Designing a minibinder against ApaG

The target is the Co2+/Mg2+ efflux protein ApaG from Bacteroidota, or possibly one domain of it. The site consists mostly of strands and loops, with hydrophobic and aromatic side chains bordered by charged ones. All structures and binding outcomes here are computed, not measured.

Target sequence: MTEKNKIYTAITEMISISVQPKYEAEESNPAIGKFIYSYQVTIENTGMNKVRLLSRHWYIVDSIQIRREVKGDGVIGKQPVLDPGSVFQYMSWCPLNSPIGKMYGNYTFERIEDKTTFEVTVPEFLLVSDFKLN

Starting 68-residue binder: MKTKRIRKEFKAGDNEEEAFEKFKKEFFKLLREYSKENPEKFYDDPERGFLHIERDSKGDFKLEIEIR

Predicted complex (target, then binder):
């Protein structure tokens, strides 16, 4: 059994970010340059302070070196509050016009006790299709 | 364009993997419908939707799709 999907993990200020990307072959059409990926994000608060996810900032790079940015409040409008030990998990998607690319970025969190903010690194992860040219 | 939400609650003991895969298929079905209405925006907004899972301490869980 071949393991197909890698999990990328980074920890910043006791906030763990894990991302598992996956090529979505059934949603893709390589013949017209449509490559669809999903990515599952797991955010765990391993610290002792209650935090709120305020905003996100993503960079998306395809193999033709076009870099796009996505910024927004929370995760698509949600600003979850994570108690110590809690986990927030979601999946979203990324279309590319190439069979390989990458994403990276950060979240901004608020420490609720004193309302200070800090950035949490999202590890760079690859978006790799399993499409084979024959 | 109106926000679309689908949510379902499950009990501890329900097959979480099977439920997630069914919701993932529905998620992409909704995204395809959205893309037909907005073909040029398909590549402009890679986070137009998400699939969210919540779990409680008893093992019950909830799946939610949101497309904006």
């Amino acid at each position: 059994m071949t393991e197909k999907n890698k999990i990328y993990t980074a920890i910043t200020e006791m906030i763990s970010i894990s991302v598992q990307p996956k090529y979505e072959a059934e949603e893709s059409n390589p013949a017209i340059g449509k490559f669809i990926y999903s990515y599952q994000v797991t955010i765990e608060n391993t610290g002792m302070n209650k935090v709120r996810l305020l905003s996100r900032h993503w960079y998306i790079v395809d193999s033709i070196q076009i870099r796009r940015e996505v910024k927004g409040d929370g995760v698509i409008g949600k600003q979850p509050v994570l108690d110590p030990g809690s986990v927030f998990q979601y999946m979203s998607w990324c279309p590319l016009n190439s069979p390989i690319g990458k994403m990276y970025g950060n979240y901004t969190f608020e420490r609720i006790e004193d309302k200070t903010t800090f950035e949490v690194t999202v590890p760079e992860f690859l978006l790799v299709s399993d499409f084979k040219l024959n | 364009m109106k926000t679309k939400r689908i949510r379902k609650e499950f009990k501890a003991g329900d097959n979480e993997e099977e439920a997630f895969e069914k919701f993932k298929k529905e998620f992409f079905k909704l995204l395809r419908e959205y893309s037909k209405e907005n073909p040029e925006k398909f590549y402009d907004d890679p986070e137009r939707g998400f699939l969210h899972i919540e779990r409680d301490s008893k093992g019950d869980f909830k799946l939610e799709i949101e497309i904006r």

Each round applies swaps to the best design so far, initially this starting binder. Residues are the binder's unless marked as the target's.

1. K24 forms a salt bridge with target E24, F42 and P46 flank target P95, and R68 grazes target I76. Do K24M, F42D, P46K and R68M together impair binding? Result: Yes, predicted binding is severely impaired, and the swaps are dropped. No reliable complex emerges. Placing charges at the hydrophobic contacts of positions 42 and 46 is a plausible cause.

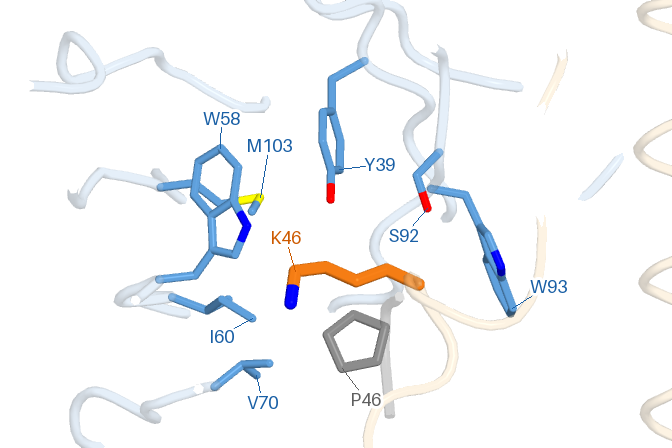
P46K near target W58, I60 and V70, with the old side chain gray, the new one orange and target residues blue. The close-ups each come from a single predicted structure, whose polar contacts are dashed; the description keeps to bonds found in a majority of the models.

2. F27 rests on target M91 and W93, R32 pairs with target E27, P46 meets target I60, and I53 lies along target Q89. Does combining F27V, R32V, P46I and I53Y weaken or strengthen association? Result: It greatly weakens predicted association and is discarded. The binder cannot be placed with confidence, so the contacts offer no explanation.

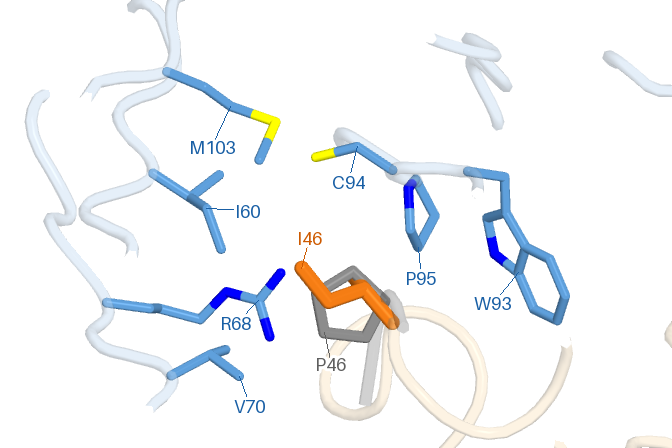
P46I beside target I60, V70, C94 and P95.

3. F50 contacts target I76 and Y90, while L51 pairs its backbone with target M91. How do F50P and L51K affect the binder? Result: It probably falls far below the best design so far, which stays. No dependable binding position is found. Proline lacks a backbone NH and may distort the pairing strand, though lysine could also contribute.

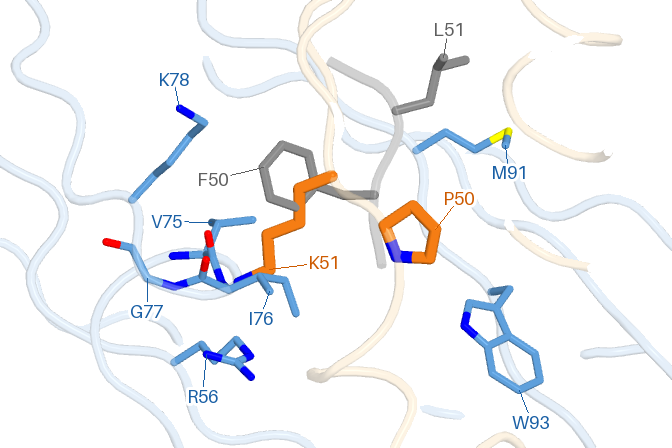
F50P and L51K, laid onto the earlier design's pose, near target I76 and M91.

4. F27, in the first helix, lies against target M91 and W93. Is the F27Y variant worse at binding? Result: Yes, it is predicted to be worse, so F27 stays. Tyrosine keeps both contacts, but hydrogen bonds disappear elsewhere, including the backbone link from I53 to target Q89. Accommodating the hydroxyl may shift the binder.

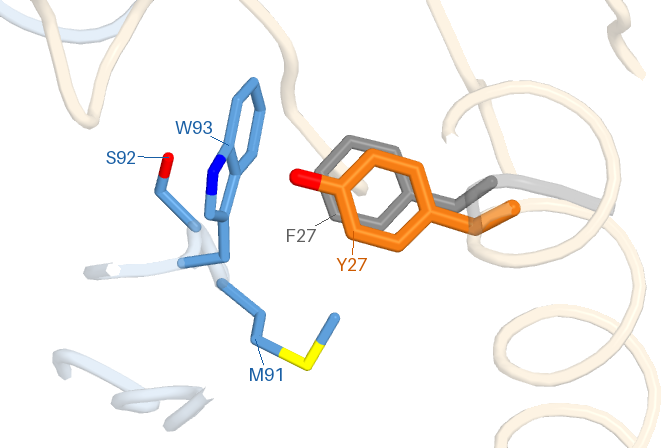
F27Y beside target M91, S92 and W93.

5. F28, on the same helix, spans target E24, E27, I36 and W93. Does F28N leave binding better or worse? Result: Worse, by prediction, and it is dropped. Asparagine retains only the contact with target E27, suggesting that it is too small and polar to cover the hydrophobic patch.

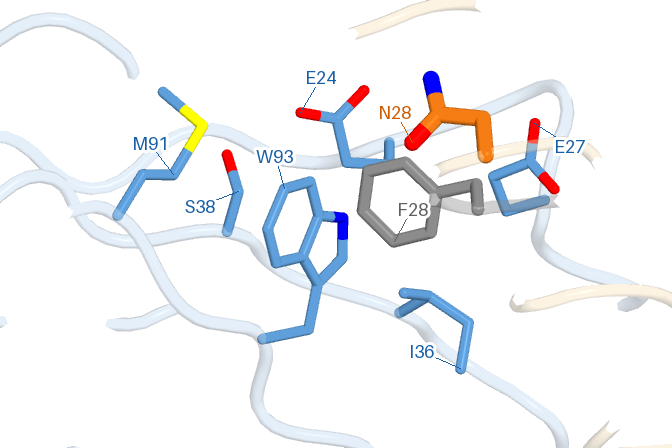
F28N near target E24, E27, I36 and W93.

6. H52, on the second strand, touches target F88, and E66, on the third, brushes target K78. Do H52I and E66I impair binding? Result: No, they improve predicted binding, and both are carried forward. I52 sits against target K78 and F88, and I66 reaches target I76. Isoleucine suits strands and probably improves the nonpolar packing, although neither swap can be credited alone.

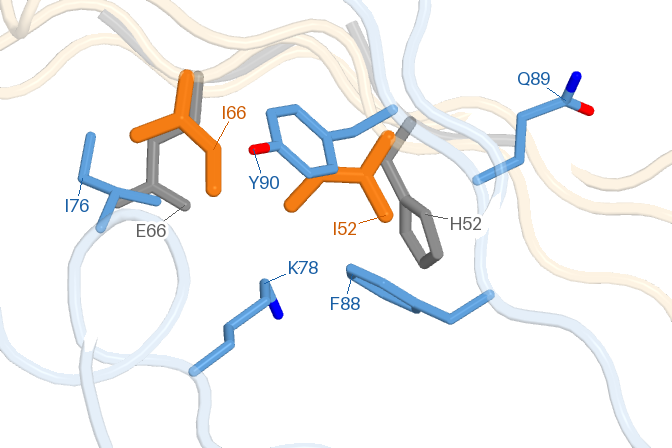
H52I and E66I near target I76, K78 and F88.

7. F50 now touches target V75, I76, Y90 and S92. Does F50V weaken or strengthen association? Result: It strengthens predicted association and joins the best design so far. Valine keeps target V75, I76 and Y90, while P46 gains contact with target C94. The smaller side chain may let the strand and preceding loop settle more comfortably.

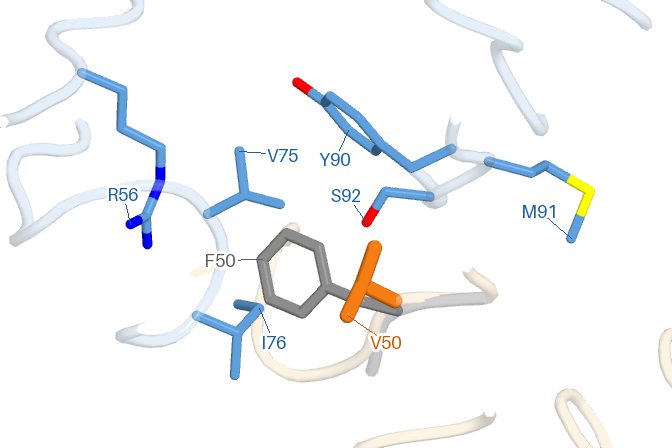
F50V among target V75, I76, Y90 and S92.

8. F27 and F42 contact target W93, D45 forms a salt bridge with target R56, and I53 rests on target Q89. How does the variant with F27M, F42W, D45V and I53V compare? Result: It is expected to underperform the best design so far and is set aside. W42 reaches target I36 and N97 but leaves target W93, M27 only skims target M91, and V53 keeps just its backbone bond. Lost packing and the missing salt bridge may both matter.

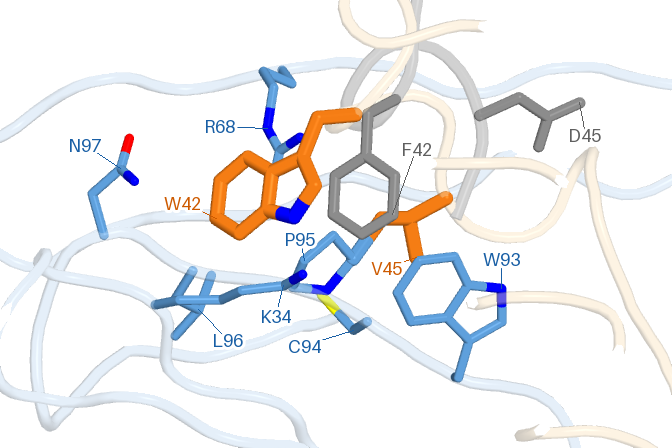
F42W and D45V near target K34, W93, P95 and N97.

9. F20 brushes target M91, F28 and F42 meet target W93, and E47 bonds to target Y39, R56 and W58. Is binding worse with F20A, F28S, F42Y and E47D? Result: Yes, predicted binding is worse, and none is kept. D47 preserves those polar links and Y42 still meets target W93, but S28 nearly loses touch with the target. That loss may contribute, as in round 5.

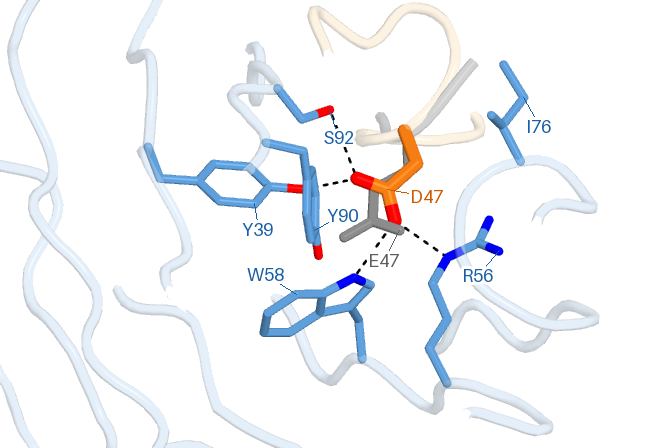
E47D near target Y39, R56, W58 and S92.

10. R55, on the second strand, hydrogen-bonds to target Q89. Does R55K leave binding better or worse? Result: Neither; predicted binding is about equal, and the best design so far is unchanged. Lysine makes no lasting contact, suggesting that the original bond contributes little.

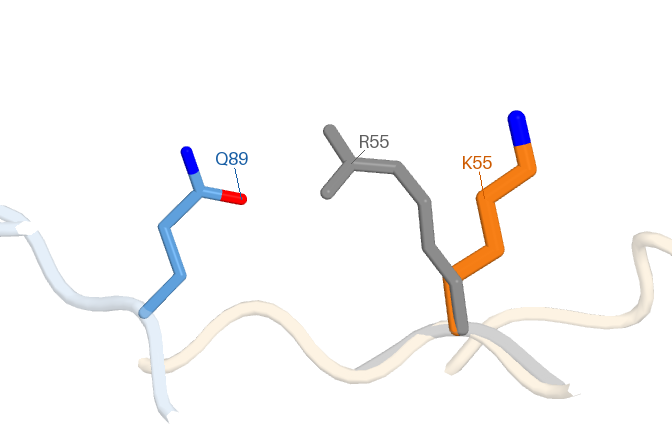
R55K beside target Q89.

11. F28 covers target I36 and W93, D45 pairs with target R56, R48 grazes target I76, and I66 now touches target K78. Do F28Y, D45P, R48W and I66R impair binding? Result: Yes, computed binding is impaired, and the set is dropped. Y28 hydrogen-bonds to target E24 and R66 to the backbone of target I76, while P45 and W48 offer little contact. Losing the salt bridges from D45 and K24 may outweigh the gains.

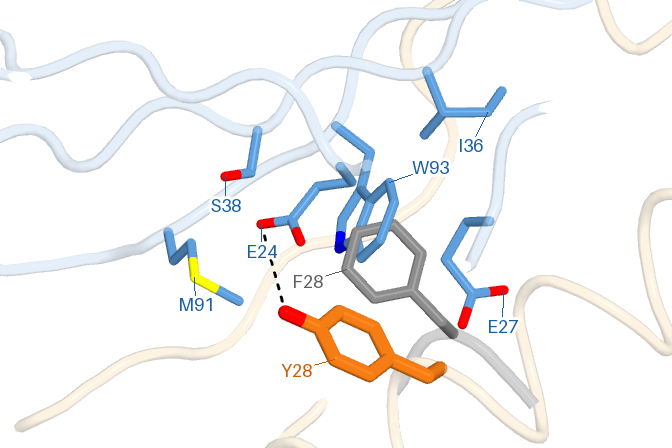
F28Y near target E24, E27 and W93.

12. L31, in the first helix, leans on target W93, and loop residue D45 pairs with target R56. Do L31W and D45S weaken or strengthen association? Result: They weaken it in the model and are not kept. W31 finds no partner beyond target W93, and S45 has no stable contact. The lost charge pair is a possible cause, as is the extra bulk.

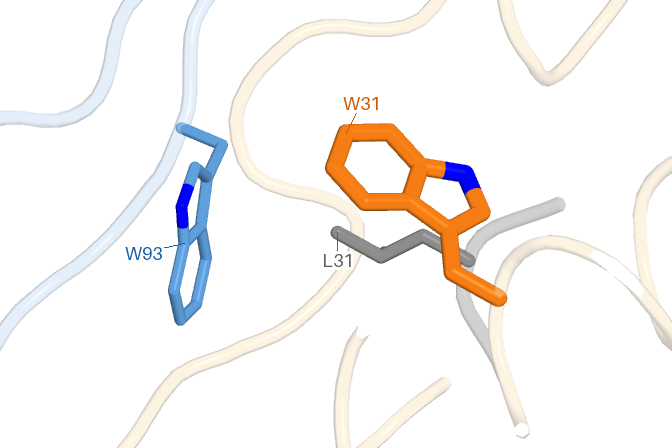
L31W beside target W93.

13. G49 and I53 make backbone hydrogen bonds to target S92 and Q89, respectively. How do G49I and I53S affect the binder? Result: It probably underperforms the best design so far, so both are dropped. Those bonds survive, but S53 loses isoleucine's packing against target Q89, and F28 leaves target W93. Backbone pairing apparently needs suitable side chains around it.

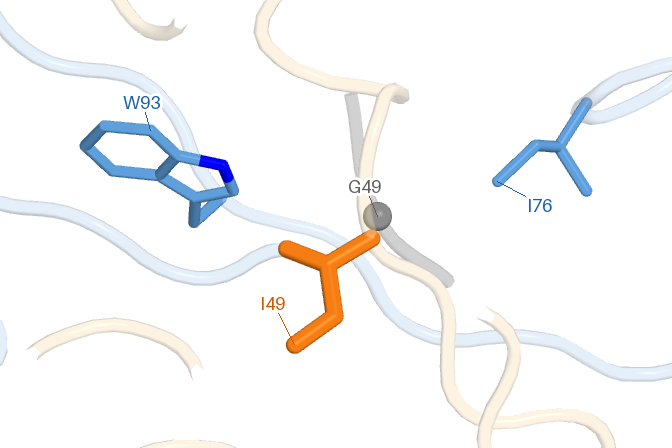
G49I near target I76 and W93.

14. L51 engages target M91 through both packing and backbone pairing. Does L51T leave binding better or worse? Result: Worse, according to the prediction, so L51 stays. Threonine keeps both interactions, but V50 loses target V75, and E64 loses its salt bridge to target K78. A shorter, more polar side chain probably suits the methionine less well.

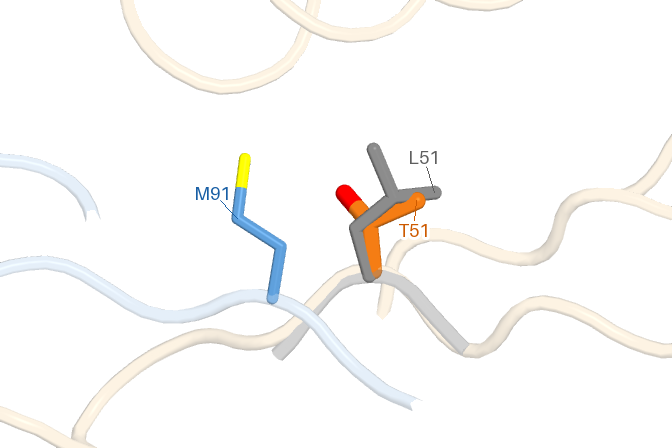
L51T beside target M91.

15. F28 covers the patch around target I36 and W93, while V50 meets target V75, I76 and Y90. Is binding worse with F28L and V50F? Result: Yes, it is predicted to be far worse, and both are discarded. L28 makes no persistent contact, F27 loses target W93, and F50 regains target S92. Reversing round 7 probably compounds the loss of the ring at position 28.

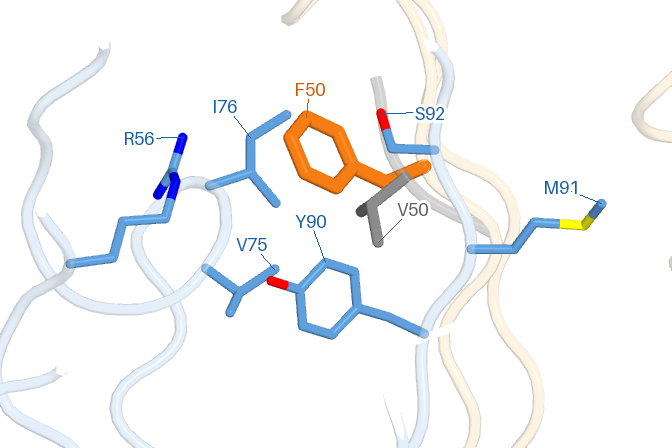
V50F among target V75, I76, Y90 and S92.

16. K24 pairs with target E24 and touches target M91, and I52 contacts target K78 and F88. Do K24G and I52M impair binding? Result: Yes, modelled binding is impaired, and neither is kept. M52 additionally reaches target Y90, but G24 loses lysine's contacts. That loss may contribute, along with glycine's tendency to loosen helices.

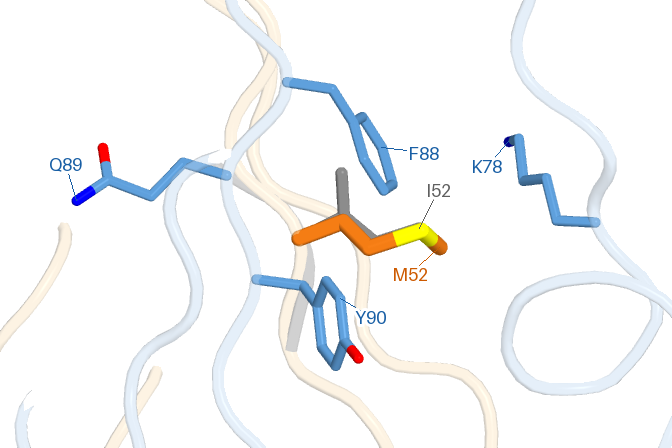
I52M near target K78, F88 and Y90.

17. F27 contacts target M91 and W93, D44 skims target V70, and I52 and E64 both engage target K78. Do F27V, D44P, I52D and E64F weaken or strengthen association? Result: They sharply weaken predicted association and are dropped. No trustworthy complex is obtained. Lost hydrophobic packing, a lost salt bridge and proline in the second helix are all possible causes.

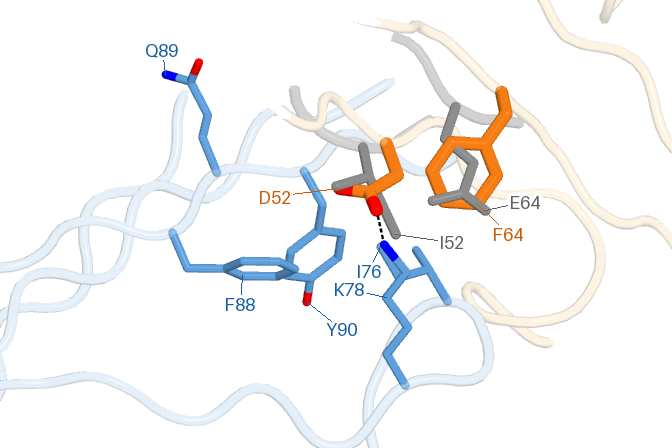
I52D and E64F near target I76, K78 and F88.

18. F28 and L31 lie against target W93, R48 brushes it, and R55 bonds to target Q89. How does the variant with F28Y, L31M, R48G and R55K compare? Result: It is expected to outperform the best design so far, and all four swaps are kept. Y28 hydrogen-bonds to target E24 while covering target M91 and W93. M31 retains target W93, and G48 and K55 make only glancing contact. Tyrosine may suit this partly polar patch, but F28Y also appeared in the set dropped in round 11, so the credit belongs to the combination.

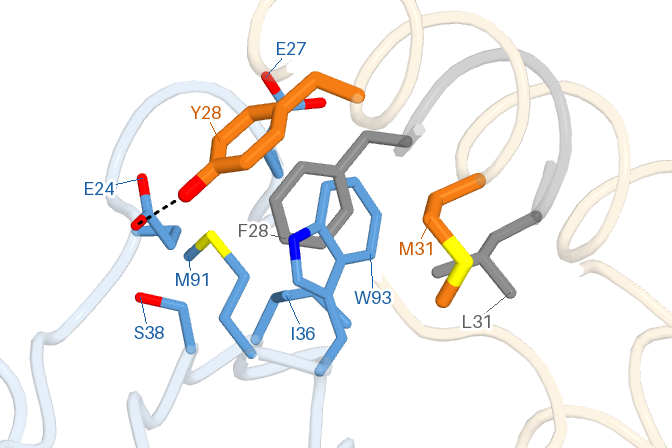
F28Y and L31M near target E24, M91 and W93.

The best design overall comes from round 18. It carries F28Y, L31M, R48G, F50V, H52I, R55K and E66I, and is predicted to bind far better than the start, with a confidently modelled interface.

Final sequence: MKTKRIRKEFKAGDNEEEAFEKFKKEFYKLMREYSKENPEKFYDDPEGGVLIIEKDSKGDFKLEIIIR

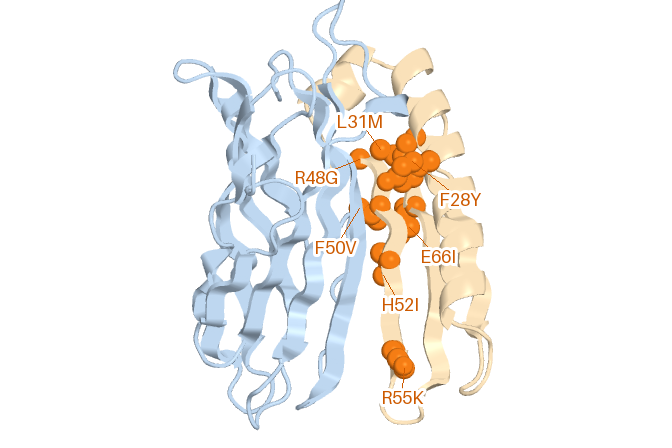
The final complex, with the target pale blue, the binder pale orange and side chains that differ from the start as orange spheres.

What does this target want from a binder? The predictions favor a strand that pairs with target M91 and Q89 through hydrophobic L51 and I53. They prefer compact valine to phenylalanine at 50, and favor isoleucines together at 52 and 66, against target F88, K78 and I76. Around target M91 and W93, they favor phenylalanine at 27 and an aromatic ring at 28, supported by F42 and leucine or methionine at 31.

The favored designs also retain P46 against target I60 and V70, acidic residues at 45 and 47 near target R56, and K24 and G49, although these positions were changed only in combinations. The predictions argue against a hydroxyl on the ring at 27, losing the ring at 28 and threonine at 51. Less directly, they also discourage proline in the pairing strand and charges at hydrophobic positions 42, 46, 51 and 52.